A methionine lies amid the helical surface that this minibinder addresses on YbgF, a Tol-pal system protein from Hyphomicrobiales. Leucines and a phenylalanine share the site with it, as do aspartates, glutamines and arginines.

Target sequence: MATLPPGGGPKDQYDLGYGYVLRKDYPLAEQTFRDFLRRYPGDRLALDAQYWLGESLFLQKNFREAADAFLVLTQKAGTNPKGADAFLRLGQSLAALNQKDMACASFAQVGARYPRASVNVKQAVEREQKRVHCL

Starting binder sequence: MDRNKVISIIKQLLALVERFMKADDEEAKKIAEEMFALADQLEKVADAMQKTVGRLIYVITKRALEMDDENRQKTLKHIQETLKVLLKKAEA

Predicted starting complex, target first:
């Protein structure tokens, strides 16, 4: 006898994980988005799921794993604007790990590759570059 | 973890970055391939944090190949400064 999958397809799994983010249940959000990415690696929501995986890890202060998750996002995003958000959070994660020069290298990628990133992301990058004393 | 192997990889990466900064596009592609191999070695022989470093070097080197000259030089400079600091820490 076949068991029907809970929640249906990739959107339902994504919405479940995002619901955990909204409730600040970051361990469950992390687990749910890891499962999403395992099940639906090519889905149109995969970049968003990768972002929320990294964000959930970051908010748990799991900075090394957050850095790894954001690195994956930077590789997959190409020119997608989520790449700018990924480099910002990657830099913040690396700074939290006392890796100043790597953090600065990551922050610099936002200006170099994403000239049309949102004003909010660009301003956050400038604040972070100042905070960690980049160049 | 083999500290001497990590130091050797970082020194080789530093030498390659200096050549990359002076290279034309054809030579830059050859240098980047050597840097990709060294980044992979760093990932395999290092602890979890040094594995992250190897992945970062790979990602940023690949992006440097895709940039105009001004942004390429800025990116290579950041890689160079990162490697210098890592080398100093590894040798201390």
């Amino acid at each position: 006898m076949a068991t029907l999958p809970p929640g249906g397809g990739p959107k339902d799994q994504y919405d479940l994980g995002y619901g955990y983010v909204l409730r600040k249940d970051y361990p469950l959000a992390e687990q749910t988005f890891r499962d999403f990415l395992r099940r639906y690696p090519g889905d149109r929501l995969a970049l968003d799921a990768q972002y929320w995986l990294g964000e959930s890890l970051f908010l748990q202060k799991n900075f090394r794993e957050a850095a790894d998750a954001f690195l994956v996002l930077t590789q997959k995003a190409g020119t997608n604007p989520k790449g700018a958000d990924a480099f910002l959070r990657l830099g913040q994660s690396l700074a939290a790990l006392n890796q100043k020069d790597m953090a600065c290298a990551s922050f610099a990628q936002v200006g170099a590759r994403y000239p049309r990133a949102s004003v909010n992301v660009k301003q956050a990058v400038e604040r972070e570059q100042k905070r960690v004393h980049c160049l | 973890m083999d500290r001497n192997k990590v130091i050797s990889i970082i020194k080789q990466l530093l030498a390659l970055v200096e050549r990359f900064m002076k290279a034309d596009d054809e030579e830059a592609k050859k240098i980047a391939e050597e840097m990709f191999a060294l980044a992979d070695q760093l990932e395999k022989v290092a602890d979890a944090m040094q594995k992250t470093v190897g992945r970062l070097i790979y990602v940023i080197t690949k992006r440097a190949l895709e940039m105009d000259d001004e942004n390429r030089q800025k990116t290579l400079k950041h890689i160079q400064e990162t490697l210098k600091v890592l080398l100093k820490k590894a040798e201390a």

The 92-residue binder meets the target through its third and fourth helices. Helix 3 runs from the target's Arg64 and Asp68, past Leu71 and that methionine, Met102, to Gln109 and Arg113. Every structure and every effect on binding described here comes from a computer prediction of the interface, and none has been measured. Each step mutates the running best, initially the starting binder, and is compared with it.

Q: Binder Arg63, on helix 3, hydrogen-bonds to the target's Tyr114 and Thr74 backbone and lies against its Phe87 and Arg113. How would you rate Arg63→Asn as a change to binding?

A: Most likely beneficial, and by a large predicted margin. Asn63 hydrogen-bonds to target Gln109 and still touches Arg113. The arginine held a positive charge beside another positive charge, so the neutral amide probably relieves repulsion while finding a polar partner of its own. The mutation is carried forward.

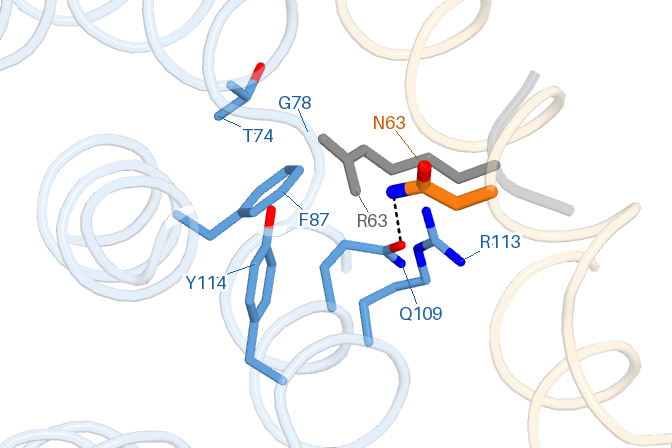
Arg63→Asn, with the old side chain in gray, the new one in orange, and target residues including Phe87, Gln109 and Arg113 in blue. In every panel, a dashed line is a polar contact in that particular model; the text counts only contacts that most of the models share.

Q: One turn away, binder Val59 rests on the target's Gln75 and Phe87. Is it correct to say that Val59→Tyr outperforms the running best?

A: No, it is predicted to underperform badly. Tyr59 keeps the contact with Gln75 but loses Phe87, and contacts gained elsewhere do not compensate. The ring is probably too bulky for this spot, and valine stays.

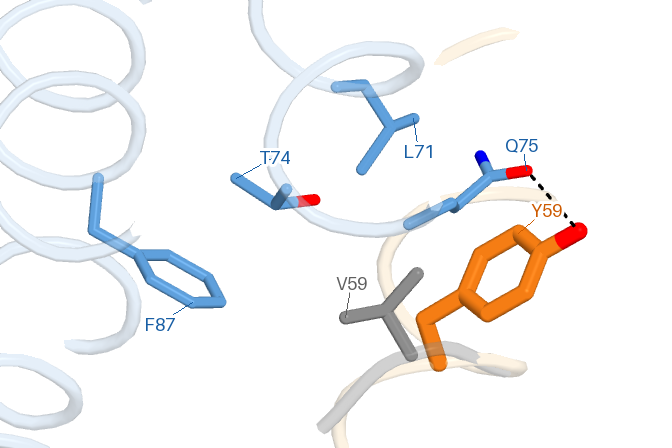
Val59→Tyr beside target Leu71, Thr74, Gln75 and Phe87.

Q: Binder Glu66 forms a salt bridge with target Arg113. After Glu66→Asp, how well does the binder bind?

A: About as well as before, by prediction. Aspartate is one carbon shorter but makes the same salt bridge, which suggests some latitude in reach here. The running best keeps glutamate.

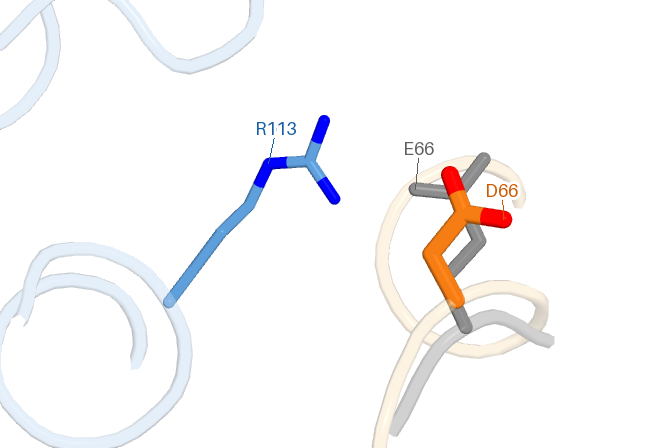
Glu66→Asp beside target Arg113.

Q: Binder Val59 touches target Gln75 and Phe87, while binder Asn63 meets target Gln109 and Arg113. True or false: would Val59→Trp + Asn63→His boost affinity?

A: False; predicted affinity falls sharply, and neither mutation is kept. Trp59 spreads over the target's Leu71, Thr74, Gln75 and Phe87 and hydrogen-bonds to Thr74. His63 bonds to Arg113 in place of Gln109. Elsewhere, binder Val53 leaves target Met102 and binder Met67 leaves target Ala112. A large ring at 59 may disturb how the helix sits, in keeping with the tyrosine result, but the histidine could share the blame.

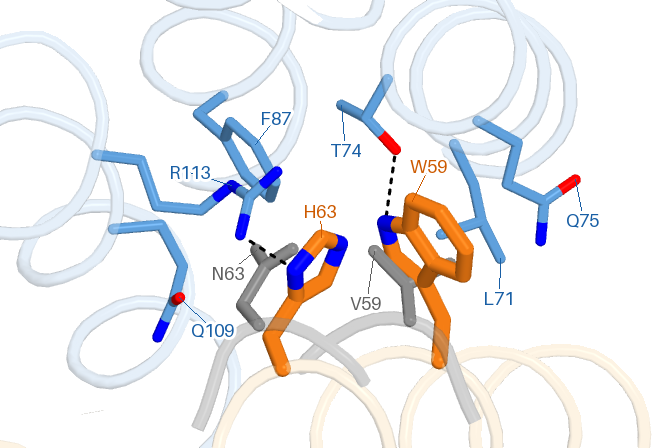
Val59→Trp + Asn63→His with target residues including Thr74, Phe87, Gln109 and Arg113.

Q: Earlier in helix 3, binder Thr52 hydrogen-bonds to target Asp68. Will Thr52→Arg let the binder engage the target more strongly?

A: Yes, more strongly, according to the prediction. Arg52 forms a salt bridge with Asp68 and lies against the target's Leu71, Leu94 and Met102, although binder Ala48 and Met49 lose touch with target Arg64 and Leu97, respectively. A charged tip on a long hydrocarbon stem seems to suit an acid bordered by nonpolar residues. Arg52 joins the running best.

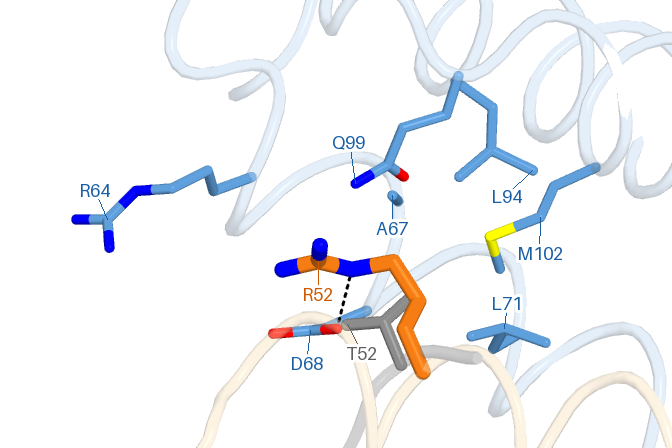
Thr52→Arg among target residues including Asp68, Leu71, Leu94 and Met102.

Q: Binder Arg52 now pairs with target Asp68 and leans on Leu71, Leu94 and Met102 nearby. Is there any binding penalty from Arg52→Asp?

A: Yes, a penalty is predicted. Asp52 keeps only Leu71 of those nonpolar partners and puts a negative charge near Asp68. Attraction has presumably turned into repulsion, and arginine stays.

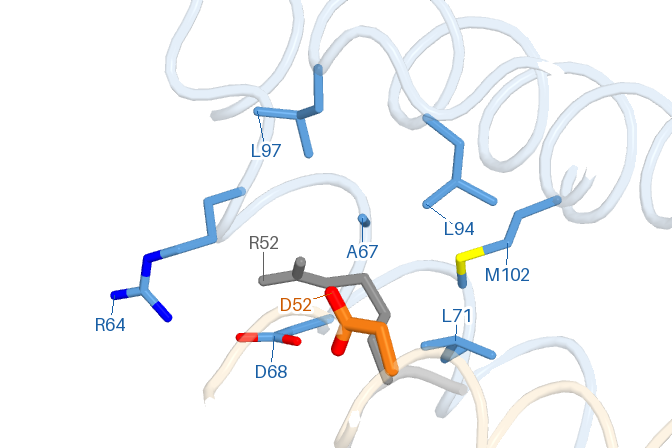
Arg52→Asp with target residues including Arg64, Asp68 and Leu71.

Q: In the middle of the interface, binder Leu56 sits against target Leu71 and Met102. How does Leu56→Met rate as a modification?

A: Most likely harmful to predicted binding, so leucine remains. Met56 keeps both partners and also reaches target Leu94 and Ser106. However, binder Arg52, Val59 and Ile60 lose their respective contacts with target Leu71, Thr74 and Phe87. The longer side chain may gain its contacts at its neighbours' expense.

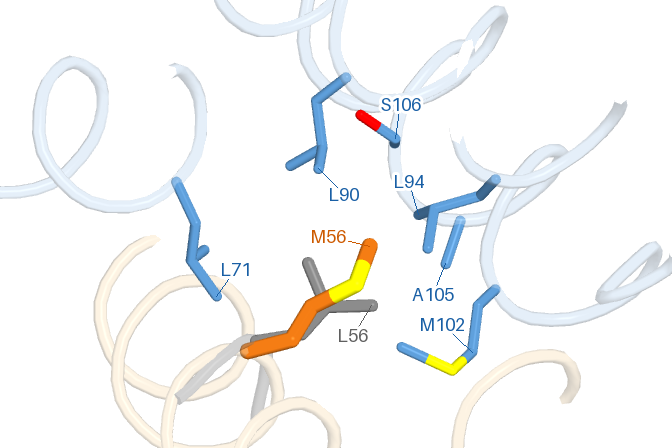
Leu56→Met among target residues including Leu71, Leu94, Met102 and Ser106.

Q: Binder Val53 touches target Met102, and binder Thr82, on helix 4, only grazes target Asp101, Met102 and Ala105. Is it fair to say that Val53→Trp + Thr82→Asn outperforms the running best?

A: No, it underperforms in the prediction and is set aside. Trp53 contacts Asp101 and Met102, and Asn82 hydrogen-bonds to the backbone of both. Binder Arg52 also ends up near the like charge of target Arg64. That repulsion, the bulk at 53 or the polarity at 82 could be responsible, and this pair cannot separate them.

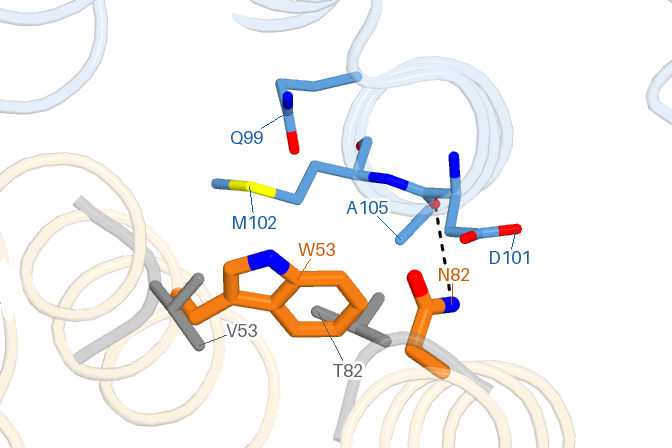
Val53→Trp + Thr82→Asn beside target Gln99, Asp101, Met102 and Ala105.

Q: In the running best, binder Arg55 lies against target Leu71. How well does the binder bind after Arg55→Asn?

A: Probably less well than before, as modelled, and arginine is retained. Asn55 still touches Leu71, so its own contacts do not explain the drop. Binder Arg52 again comes close to target Arg64, which may contribute.

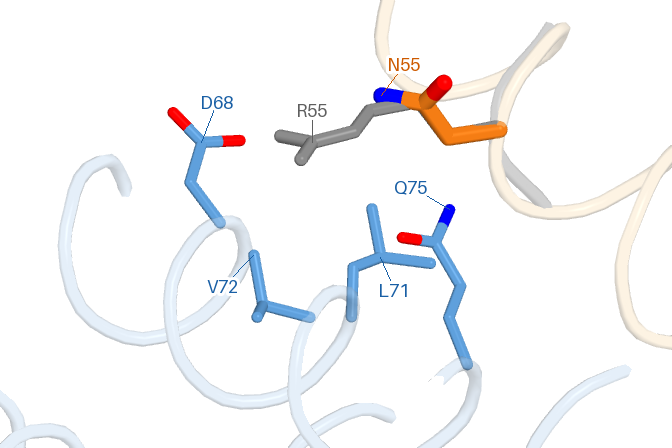
Arg55→Asn beside target Asp68, Leu71, Val72 and Gln75.

Q: Binder Val53 and Leu56 both press on target Met102, and Leu56 also meets target Leu71. Is it true or false that Val53→Lys + Leu56→Ile would raise affinity?

A: False; computed affinity drops a long way, and the pair is discarded. Lys53 still touches Met102, and Ile56 meets target Leu71, Leu94 and Met102. Binder Arg52, Val59 and Ile60 lose the same contacts as with methionine at 56. A changed shape at 56 and a charge beside Met102 are both plausible costs.

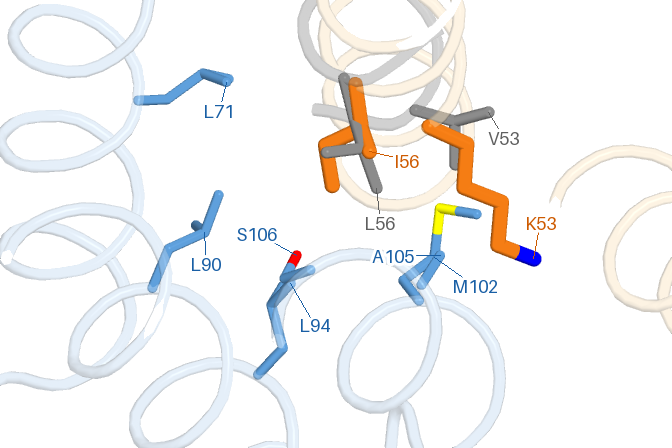
Val53→Lys + Leu56→Ile with target residues including Leu71, Leu94 and Met102.

Q: Binder Met49 contacts target Gln99, and binder Val85, on helix 4, contacts target Asp101. Does Met49→Ser + Val85→Phe carry any binding penalty?

A: Yes, the prediction shows one, and neither mutation goes forward. Ser49 hardly reaches Gln99, and Phe85, despite its size, only brushes Asp101. Looser packing at either position may be the cause, and binder Arg52 is once more close to the positive charge of target Arg64.

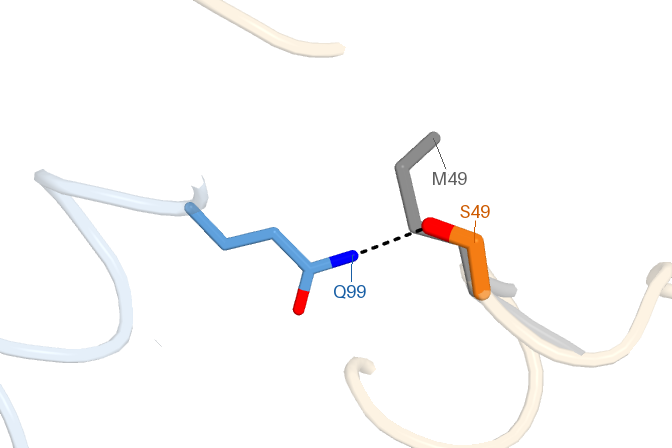
Met49→Ser beside target Gln99.

Q: On helix 4, binder Glu81 has no lasting contact with the target, and binder Thr82 just skims target Asp101, Met102 and Ala105. How would you rate Glu81→Gln + Thr82→Ile?

A: Beneficial to predicted binding, most likely, and both are carried forward. Gln81 settles against Asp101, and Ile82 against Asp101 and Met102. Removing a negative charge near Asp101 and adding nonpolar surface beside Met102 could each help, though neither is tested alone. The gain comes even as binder Glu66 loses its salt bridge to target Arg113 and binder Val85 leaves Asp101.

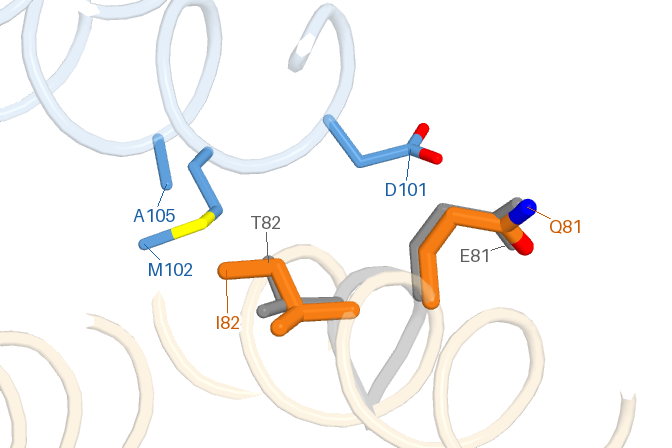
Glu81→Gln + Thr82→Ile beside target Asp101, Met102 and Ala105.

Q: Binder Val53 still rests on target Met102. Will Val53→Arg make the binder hold the target more strongly?

A: No, it is expected to hold less strongly, so valine stays. Arg53 keeps Met102 and adds a hydrogen bond to target Gln99, but binder Met49 loses its contact with Met102. Together with the tryptophan and lysine variants, this suggests that a compact nonpolar side chain fits best at 53.

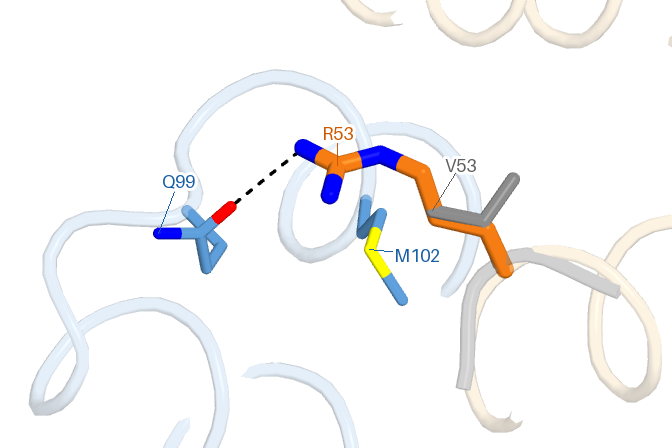
Val53→Arg beside target Gln99 and Met102.

Q: Binder Arg52 pairs with target Asp68 and touches target Arg64 and Leu71, while binder Glu66 lies against target Arg113. Is it correct that Arg52→Lys + Glu66→Gln outperforms the running best?

A: No, predicted performance is on par, and the running best is unchanged. Lys52 preserves the salt bridge and the packing, adding target Ala67, and Gln66 hydrogen-bonds to Arg113. Either long, positive side chain appears to serve at 52, and a charge at 66 seems dispensable.

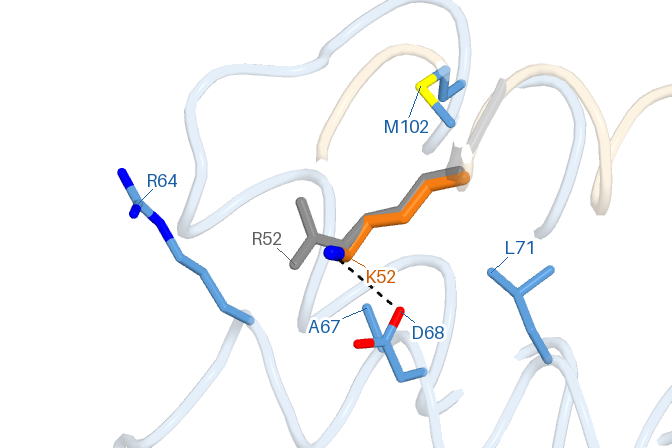
Arg52→Lys with target residues including Arg64, Ala67, Asp68 and Leu71.

Q: Binder Val59 now touches target Thr74 and Gln75, and binder Ile60 touches target Phe87 and Gln109. After Val59→Ala + Ile60→Met, how well does the binder bind?

A: Probably about as well as before, by computation, and the pair is not adopted. Ala59 makes only glancing contact, Met60 trades Phe87 for target Ala105 while keeping Gln109, and binder Met67 reaches target Arg113. Position 59 seems to tolerate shrinking better than growing, though Met60 may be offsetting a loss.

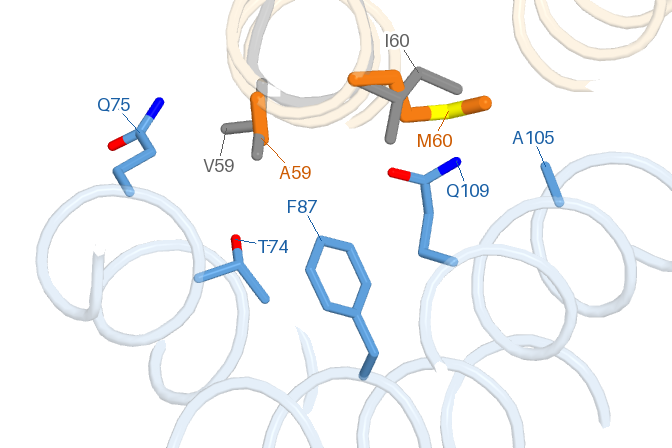
Val59→Ala + Ile60→Met beside target Thr74, Gln75, Phe87, Ala105 and Gln109.

Q: Binder Arg55 continues to lean on target Leu71. Any binding penalty from Arg55→Lys?

A: None is predicted, and no bonus either, so arginine stays. Lys55 makes the same contact with Leu71. Lysine shares arginine's long stem and positive charge, both missing from asparagine, so either feature may be what matters here.

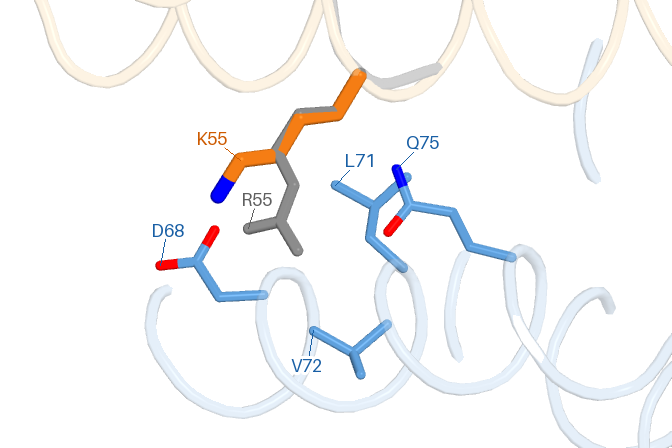
Arg55→Lys beside target Asp68, Leu71, Val72 and Gln75.

The best design overall carries Thr52→Arg + Arg63→Asn + Glu81→Gln + Thr82→Ile. It is predicted to bind far better than the starting binder, and its interface is modelled with confidence.

Final binder sequence: MDRNKVISIIKQLLALVERFMKADDEEAKKIAEEMFALADQLEKVADAMQKRVGRLIYVITKNALEMDDENRQKTLKHIQQILKVLLKKAEA

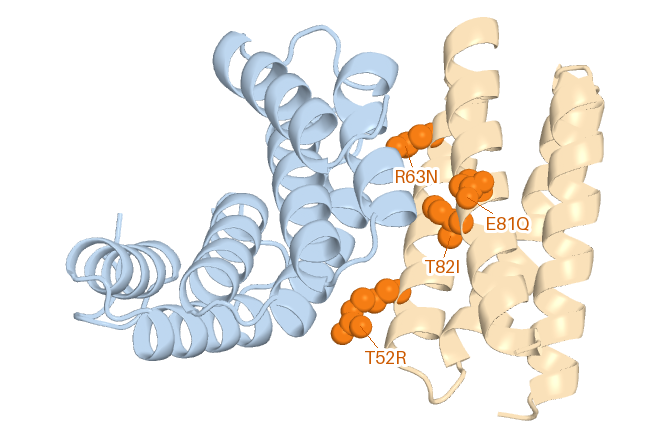
The whole final complex, with the target in pale blue, the binder in pale orange and the side chains that differ from the start as orange spheres.

What, then, does this target want from a binder? At the centre, the predictions favor well-fitted nonpolar side chains against the target's Leu71 and Met102, with valine at binder position 53 and leucine at 56, flanked by Met49 and Ile60. On one side they favor arginine or lysine at binder position 52, to pair with target Asp68, and the same kind of side chain at 55. On the other they favor a small neutral amide at binder position 63, which can bond to target Gln109 without repelling Arg113. Binder position 66 is more forgiving. On helix 4, the binder's Gln81 and Ile82 are favored as a pair, facing target Asp101 and Met102.

The predictions weigh against like charges facing target Asp68 or Arg113, aromatic rings at binder position 59, large or charged side chains at 53, and reshaping the leucine at 56. Several poorer variants gain contacts at the mutated position while their neighbours lose them, so the side chains to prefer are those that fit their own spot and leave the rest of the helix seated.